Interviewer: The site on this BrnT family toxin mixes greasy and aromatic side chains with charged ones, so a nanobody must cover nonpolar surface while accommodating the polar groups around it.

The target sequence is: MRSSGFDWDAGNWPKCGKHGVSRQDIEALFDSVVTIVPAPERMRNEVRYIAVGANADQRNILVVFTFRQGGEGRAPLIRPISARYMREKERRYLEEEIARSQNR

The starting nanobody is: QVQLQESGGGLVQAGGSLRLSCTASGRTLEMYIVGWFRQAPGKEREFVATVVWDVGVTDYADSVKGRFTISRDNAKNTVYLQMNSLKPEDTAVYYCAALDIRYSVRREDFDYWGQGTQVTVSS

Modelled complex:
Amino acid sequence: MRSSGFDWDAGNWPKCGKHGVSRQDIEALFDSVVTIVPAPERMRNEVRYIAVGANADQRNILVVFTFRQGGEGRAPLIRPISARYMREKERRYLEEEIARSQNR
Amino acid sequence: QVQLQESGGGLVQAGGSLRLSCTASGRTLEMYIVGWFRQAPGKEREFVATVVWDVGVTDYADSVKGRFTISRDNAKNTVYLQMNSLKPEDTAVYYCAALDIRYSVRREDFDYWGQGTQVTVSS
């Protein structure tokens, strides 16, 4: 899989950036130290993940994403769905998912 | 701490078919990207095909597209590589590999590897 490919279209941008996280910071997250957990099951019909890590300003950002098939034999694309600076609610969910993963 | 075991390799004539299997143990494959790489003598290991387990999206090397198909069976915790229209250039040791999405989505970060199975395509 070629990790540098992203799926951006009118369906997810500029909507994905509405909480102030830049497209550049979203993309850079996936080339940095990242933690990925499953997104809550309420996101039916599509498997989604949550990626968390620090941006260039050392603020933690959270990106909800999925994988989409690339065109004509291209590597699967990362499709960001939403992004925001991490709040306490998301931090708590992340900690619970990490703990659950470690107990499996 | 997923363990991977390949099977199904062997000798086959050019134009023939083989199906490789890779069974995972220790963990189920949720949150993994799973796939196949190969290494011919004197060459570097090269990507063949992958599937994102949870979503089912696939990727193929240009050299095998249209001839090879990767698939998965959740119940058996197994990934398959159906290889059709085999060529002598497909001769290699084929490795099953897994990438734990929890830590990376980059191809260079595949961390779990099987022992490999030899595929030899005679002319």
């Amino acid at each position: 899989m070629r990790s540098s490919g992203f799926d951006w279209d009118a369906g997810n941008w500029p909507k994905c950036g509405k909480h102030g996280v830049s497209r550049q910071d979203i993309e850079a997250l996936f080339d940095s130290v990242v933690t990925i957990v499953p997104a809550p099951e309420r996101m039916r019909n599509e498997v989604r993940y949550i990626a968390v890590g620090a941006n260039a300003d050392q603020r933690n950002i959270l990106v909800v994403f999925t994988f989409r098939q690339g065109g004509e034999g291209r590597a699967p694309l990362i499709r960001p769905i939403s992004a925001r600076y991490m709040r306490e609610k998301e931090r708590r969910y992340l900690e619970e998912e990490i703990a659950r993963s470690q107990n499996r | 701490q997923v363990q991977l075991q390949e099977s199904g390799g062997g000798l086959v004539q050019a134009g023939g078919s083989l199906r490789l299997s890779c069974t995972a143990s220790g963990r189920t494959l949720e949150m993994y990207i799973v796939g196949w790489f190969r290494q011919a003598p004197g060459k570097e290991r090269e990507f063949v095909a992958t599937v994102v387990w949870d979503v089912g999206v696939t990727d193929y090397a240009d050299s095998v597209k249209g001839r090879f198909t990767i698939s998965r069976d959740n119940a058996k915790n197994t990934v398959y590589l159906q290889m059709n229209s085999l060529k002598p250039e497909d001769t290699a040791v084929y490795y099953c590999a897994a990438l734990d999405i929890r830590y990376s989505v980059r191809r260079e970060d595949f961390d779990y590897w099987g022992q490999g199975t030899q595929v030899t395509v005679s002319s």

Where do the two meet?

Designer: Numbering sequentially along each chain, with no antibody scheme, the binder's CDR1 lays M31 against target I36, V37, P38 and Y49. CDR2 runs along target V47, Y49, F67 to Q69, A75 and P76, while CDR3 reaches target R2, F30, I36 and F67. Every structure and binding outcome here comes from computation, and none is measured.

Interviewer: Each mutation we discuss is on the binder. In the first trial, how do I33->L and T58->N affect predicted recognition of the target?

Designer: Recognition suffers, so the starting design stays. I33 grazes target F67, whereas leucine finds no lasting contact. Position 58 still hydrogen-bonds to target Q69, but no longer through its backbone, and binder I101 shifts from target I36 to Y49. Either mutation could be responsible.

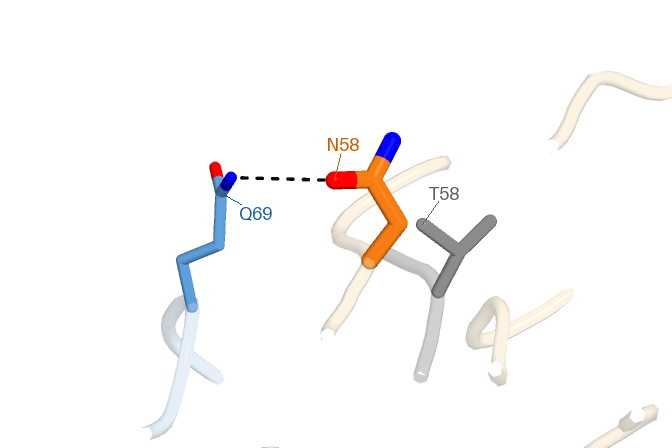
T58->N beside target Q69, with the old side chain gray, the new one orange and target residues blue. Throughout, dashed lines are the polar contacts of just the one model drawn; some don't hold up in repeat predictions, and the text doesn't count them.

Interviewer: Would D54->S with Y103->P make predicted binding worse or better?

Designer: Far worse, and no reliable pose emerges. D54, in CDR2, rests against target Y49 and hydrogen-bonds to it, while binder Y103 only brushes target V34. Serine may be too short, or proline may distort CDR3.

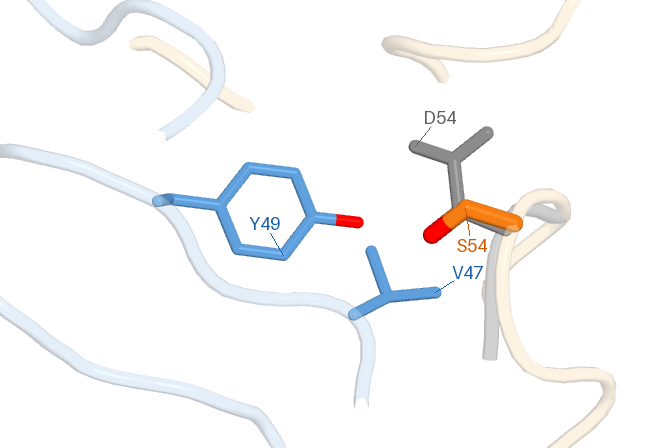
D54->S near target V47 and Y49, with the variant laid onto the earlier design's pose.

Interviewer: Is V52->I an improvement or a regression in predicted binding?

Designer: An improvement, and it becomes the best design so far. Valine at this CDR2 position touches target F67. Isoleucine keeps that contact and also reaches target P76, so its extra carbon probably fills space between the two nonpolar rings.

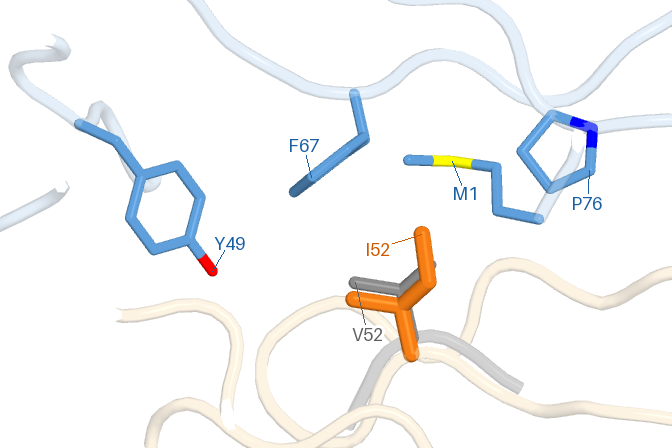
V52->I among target M1, Y49, F67 and P76.

Interviewer: Building on I52, what do M31->L and G56->P do to predicted recognition?

Designer: It suffers badly. Leucine keeps target P38 and Y49 but loses I36 and V37, perhaps lacking methionine's flexible reach. Proline gives up glycine's faint touch on target Q69 and may reshape CDR2, since binder V55 moves from target V47 to F67.

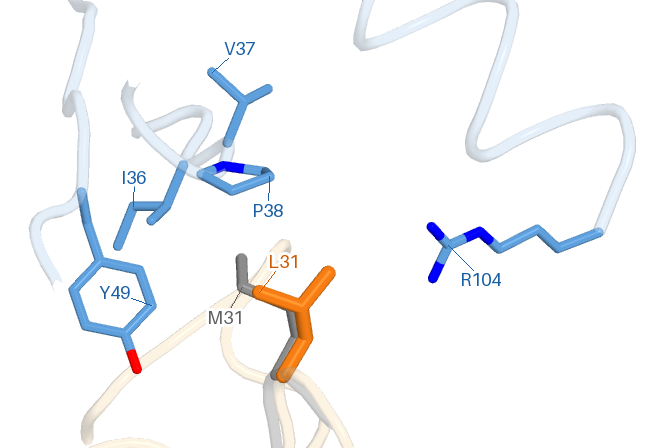
M31->L with target I36, V37, P38, Y49 and R104.

Interviewer: Would you expect V105->I with R106->K to bind worse or better?

Designer: Better, and both are carried forward. In CDR3, I105 stays on target F67 but drops valine's contact with M1, and K106, like the arginine, only skims the area around target D31. CDR2 gains contacts: D54 with target V47, V57 with F67, and T58 through another hydrogen bond to Q69. The benefit may therefore be indirect, and neither mutation can claim it alone.

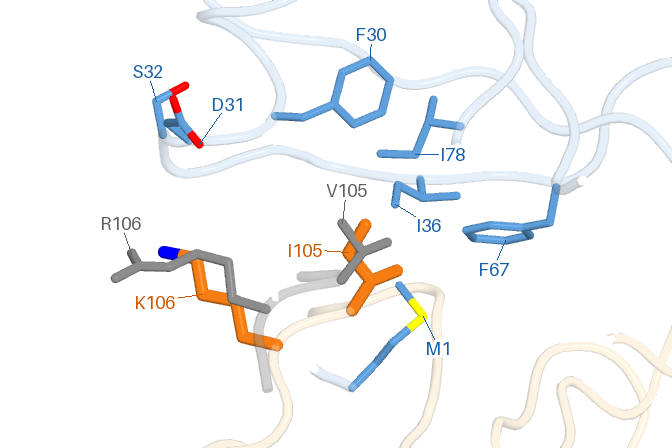
V105->I and R106->K with target M1, F30, D31, S32, I36, F67 and I78.

Interviewer: Against the best design so far, is G56->H with D59->V a predicted improvement or regression?

Designer: A regression. Histidine, like glycine, hardly meets target Q69. Valine preserves D59's packing against target A75 and P76 but cannot form its salt bridge to R2, a plausible cost. Hydrogen bonds from binder T58 to target Q69 and binder K65 to the target G73 backbone also disappear.

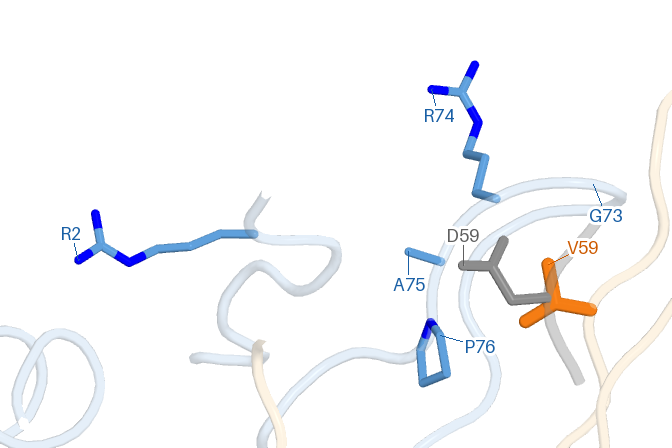
D59->V with target R2, G73, R74, A75 and P76.

Interviewer: Can you help me understand how V55->T affects recognition?

Designer: Predicted recognition looks essentially the same, so valine stays. Threonine has a similar branched shape and also sits against target V47, which suggests that this contact tolerates a hydroxyl. A new hydrogen bond from binder T28 to target R104 brings no evident gain.

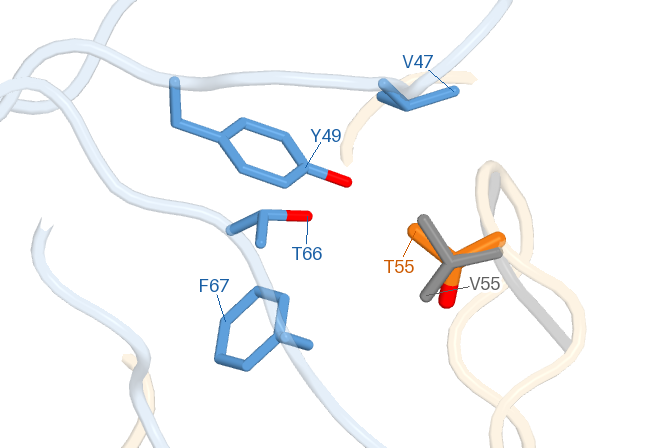
V55->T near target V47, Y49, T66 and F67.

Interviewer: Hypothetically, would T58->H make binding worse or better?

Designer: Neither, by prediction, and threonine remains. Histidine trades threonine's side-chain hydrogen bond to target Q69 for packing against it. The backbone hydrogen bond survives and may be what matters more.

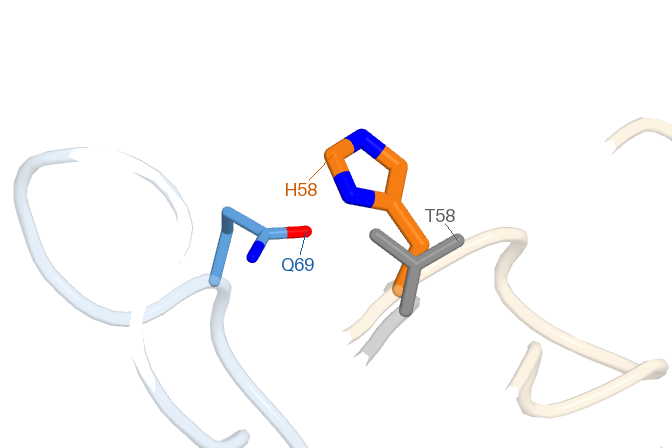
T58->H beside target Q69.

Interviewer: Is D54->F with T58->K an improvement or a regression?

Designer: A large predicted regression, without a trustworthy pose. The mutations replace D54, which contacts target V47 and Y49, and T58, which hydrogen-bonds to Q69. Both newcomers are bulkier, and this pair alone cannot separate their effects.

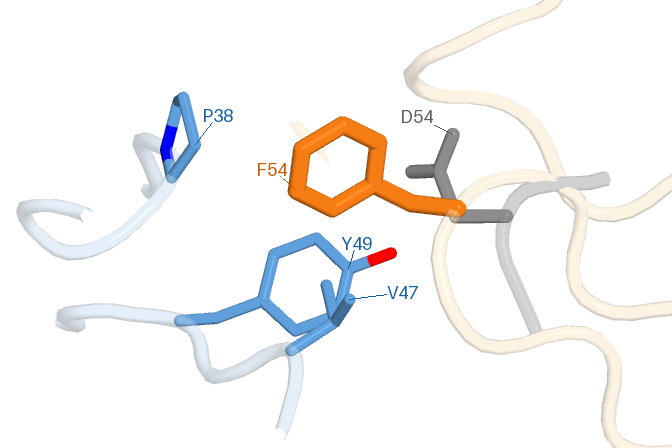
D54->F with target P38, V47 and Y49.

Interviewer: How does predicted recognition respond to M31->T and F110->Y?

Designer: It suffers greatly. Methionine spans target V37, P38 and Y49, while the shorter, more polar threonine scarcely reaches P38. Binder D54 also loses its hold on Y49. Position 110 makes no stable target contact either way, so I suspect position 31, though it is not isolated.

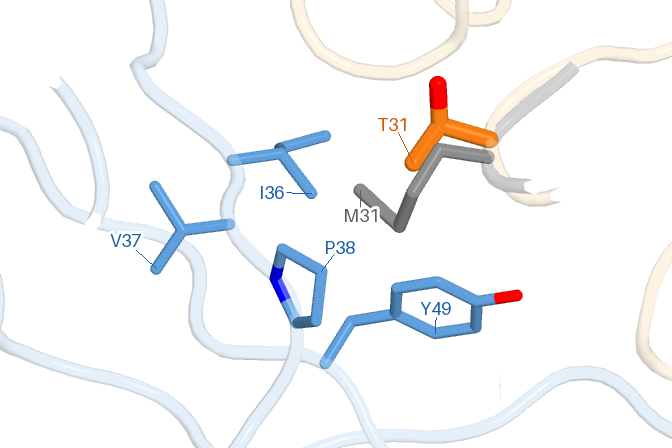
M31->T with target I36, V37, P38 and Y49.

Interviewer: Would V57->F with I105->D be expected to bind worse or better?

Designer: Far worse, with no dependable placement of the binder. V57 nestles among target F67, R68, Q69 and P76, where a ring may not fit. I105 also lies against F67, and aspartate would bring a charge to that nonpolar surface. Either could explain it.

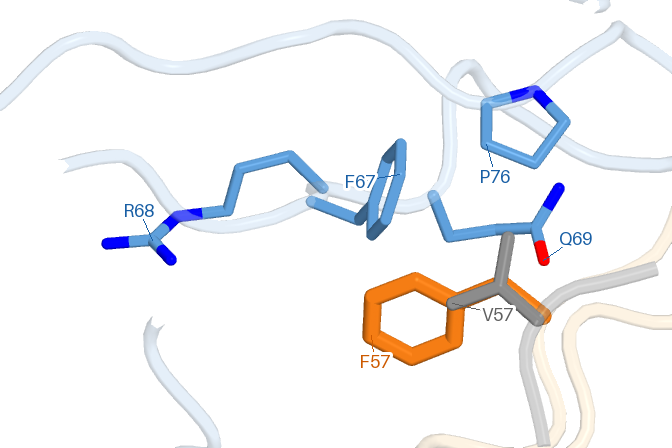
V57->F among target F67, R68, Q69 and P76.

Interviewer: Is D54->F on its own an improvement or a regression?

Designer: A large predicted regression, and the pose is unresolved. So this mutation is enough for such a drop without T58->K. Although target V47 and Y49 might seem to invite an aromatic partner, the space aspartate occupies is probably too tight for one.

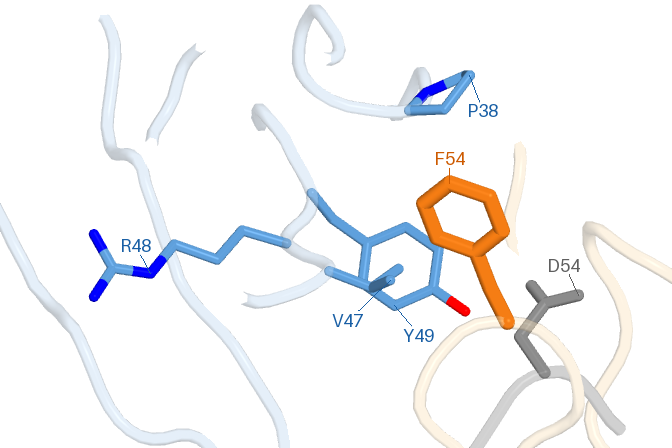
D54->F with target P38, V47, R48 and Y49.

Interviewer: What is the predicted effect of I33->E and D54->Y on recognition?

Designer: It suffers severely. Glutamate exchanges isoleucine's contact with target M1 for a salt bridge to R2. Tyrosine lies against target R42 and V47, abandoning Y49, and binder I101 loses target I36. An attractive new charge pair is no guarantee of a better interface.

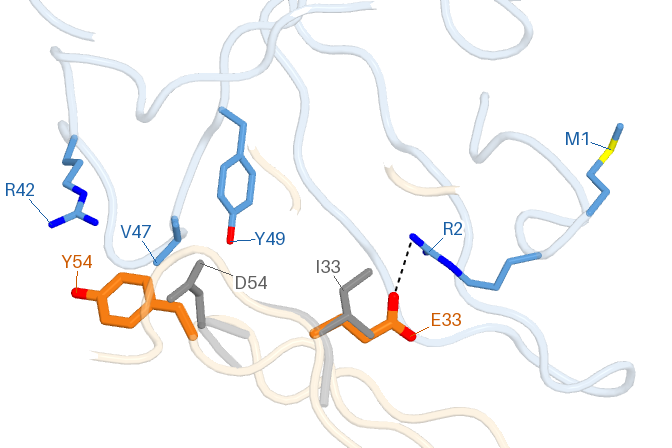
D54->Y and I33->E with target M1, R2, R42, V47 and Y49.

Interviewer: Would D54->N with R107->M make predicted binding worse or better?

Designer: Neither, so they are not kept. Asparagine stays against target V47 but loses Y49, hydrogen bond included. In CDR3, methionine contacts target R2 where arginine contacted M1. Unless the mutations offset each other, aspartate's size and shape seem more important than its charge or that bond.

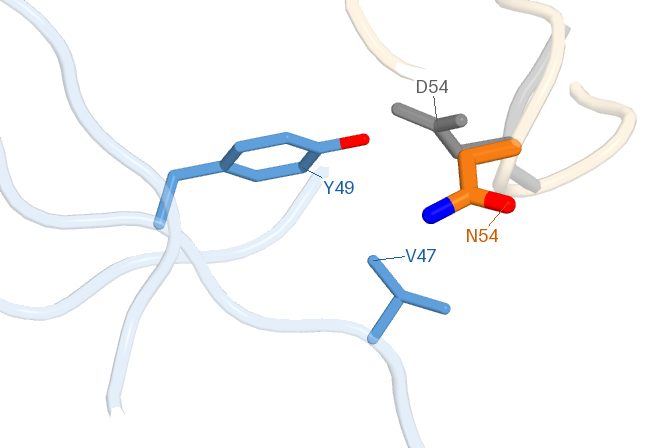
D54->N beside target V47 and Y49.

Interviewer: In terms of binding, is R107->L with F110->V an improvement or a regression?

Designer: A predicted improvement, giving a new best design so far. Arginine touches target M1, while leucine packs against both M1 and R2 and forms a backbone-to-backbone hydrogen bond with M1. Binder I105 gains such a bond too, framework F47 meets target R2, and K106 settles against target D31. Removing a positive charge near R2 may help. Position 110 stays clear of the target, but could contribute by altering the loop.

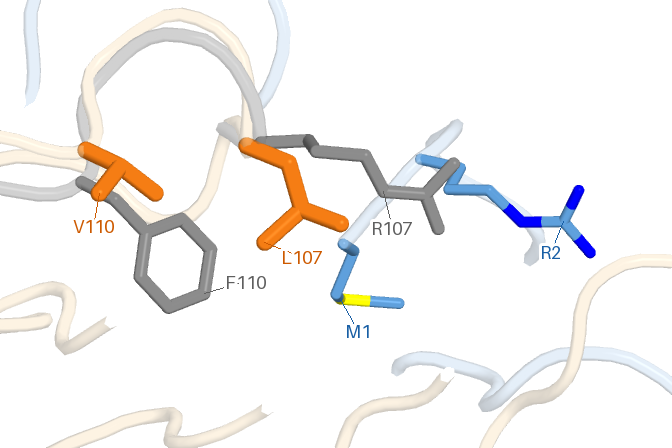
R107->L and F110->V, with target M1 and R2.

Interviewer: From that design, how do D54->Y and L107->V affect predicted recognition?

Designer: It suffers sharply, and no convincing pose remains. Tyrosine again puts a ring where aspartate fits beside target V47 and Y49. Valine shortens the side chain covering target M1 and R2, but its own cost is unknown.

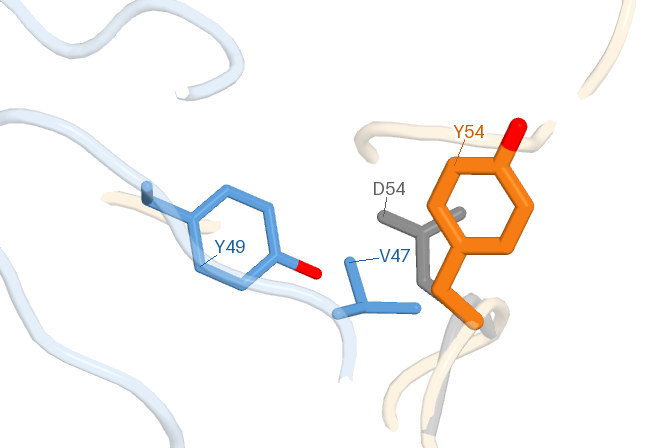
D54->Y near target V47 and Y49, with the variant laid onto the earlier design's pose.

Interviewer: Would you expect D54->M with K106->I to bind worse or better?

Designer: Far worse, leaving the pose uncertain. Methionine is longer and greasier than the aspartate beside target Y49. K106 now lies against target D31 and hydrogen-bonds to its backbone, and isoleucine has no side-chain donor to offer. Both are plausible liabilities.

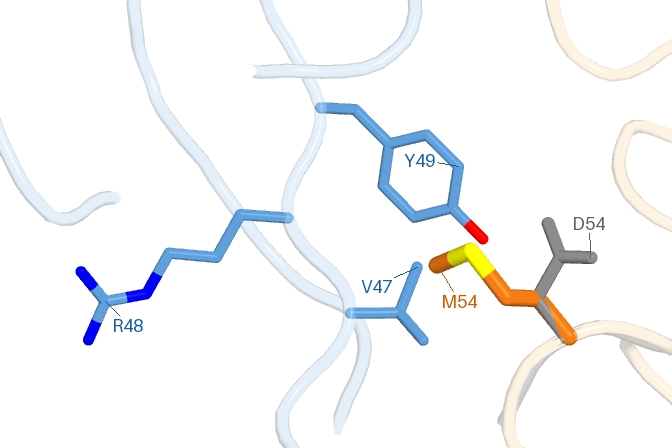
D54->M near target V47, R48 and Y49, with the variant laid onto the earlier design's pose.

Interviewer: Is R27->K a predicted improvement or regression?

Designer: Neither; it performs on par, and arginine stays. R27, in CDR1, hydrogen-bonds to the target S101 backbone but sits near the like charge of target R104. Lysine holds no consistent contact, so the lost bond and the relieved repulsion may cancel, or both may matter little.

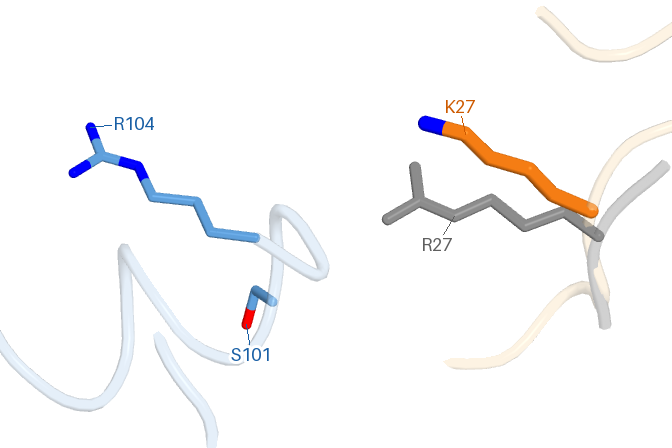
R27->K near target S101 and R104.

Interviewer: What do I105->K and L107->P mean for predicted recognition?

Designer: It suffers heavily. Lysine loses isoleucine's packing on target I78 and its backbone bond to M1, only grazing V34. Proline, which has no backbone amide hydrogen, loses leucine's bond to M1 and scarcely meets M1 or R2. Binder K106 lets go of target D31 too, suggesting that this stretch of CDR3 works as a unit.

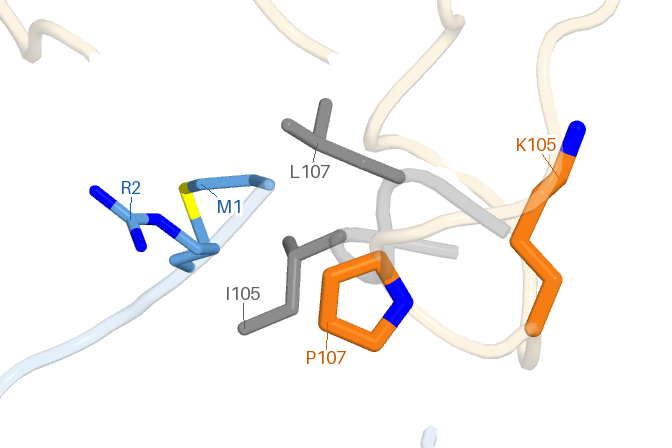
I105->K and L107->P with target M1 and R2, the old binder laid onto the new pose.

Interviewer: Which design comes out best overall?

Designer: The one carrying V52->I, V105->I, R106->K, R107->L and F110->V. It is predicted to bind far better than the start, with a confidently modelled interface.

Its sequence is: QVQLQESGGGLVQAGGSLRLSCTASGRTLEMYIVGWFRQAPGKEREFVATVIWDVGVTDYADSVKGRFTISRDNAKNTVYLQMNSLKPEDTAVYYCAALDIRYSIKLEDVDYWGQGTQVTVSS

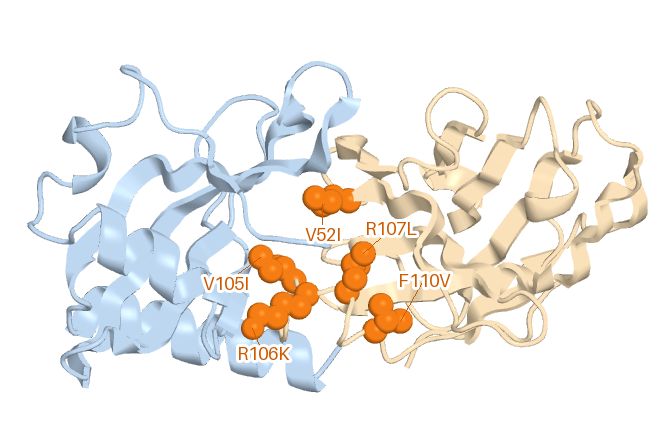
The whole final complex, with the target pale blue, the binder pale orange and side chains that differ from the start as orange spheres.

Interviewer: So what does this target want from a binder?

Designer: The predictions favor closely fitted nonpolar side chains: binder M31 across target I36 to P38 and Y49, I52 against F67 and P76, and a compact V57 beside P76. In CDR3, they favor I105 and L107 with their backbones bonded to target M1, and K106 against target D31. Binder position 54 appears to need aspartate or the similarly shaped asparagine, and D59 supplies an acidic partner for target R2. There is some latitude at binder positions 27, 55 and 58.

The clearest thing to avoid is a bulky residue at binder position 54. The predictions also discourage shortening M31, enlarging V57, putting a charge at 105 or introducing proline into the contacting loops, although those warnings all rest on paired mutations.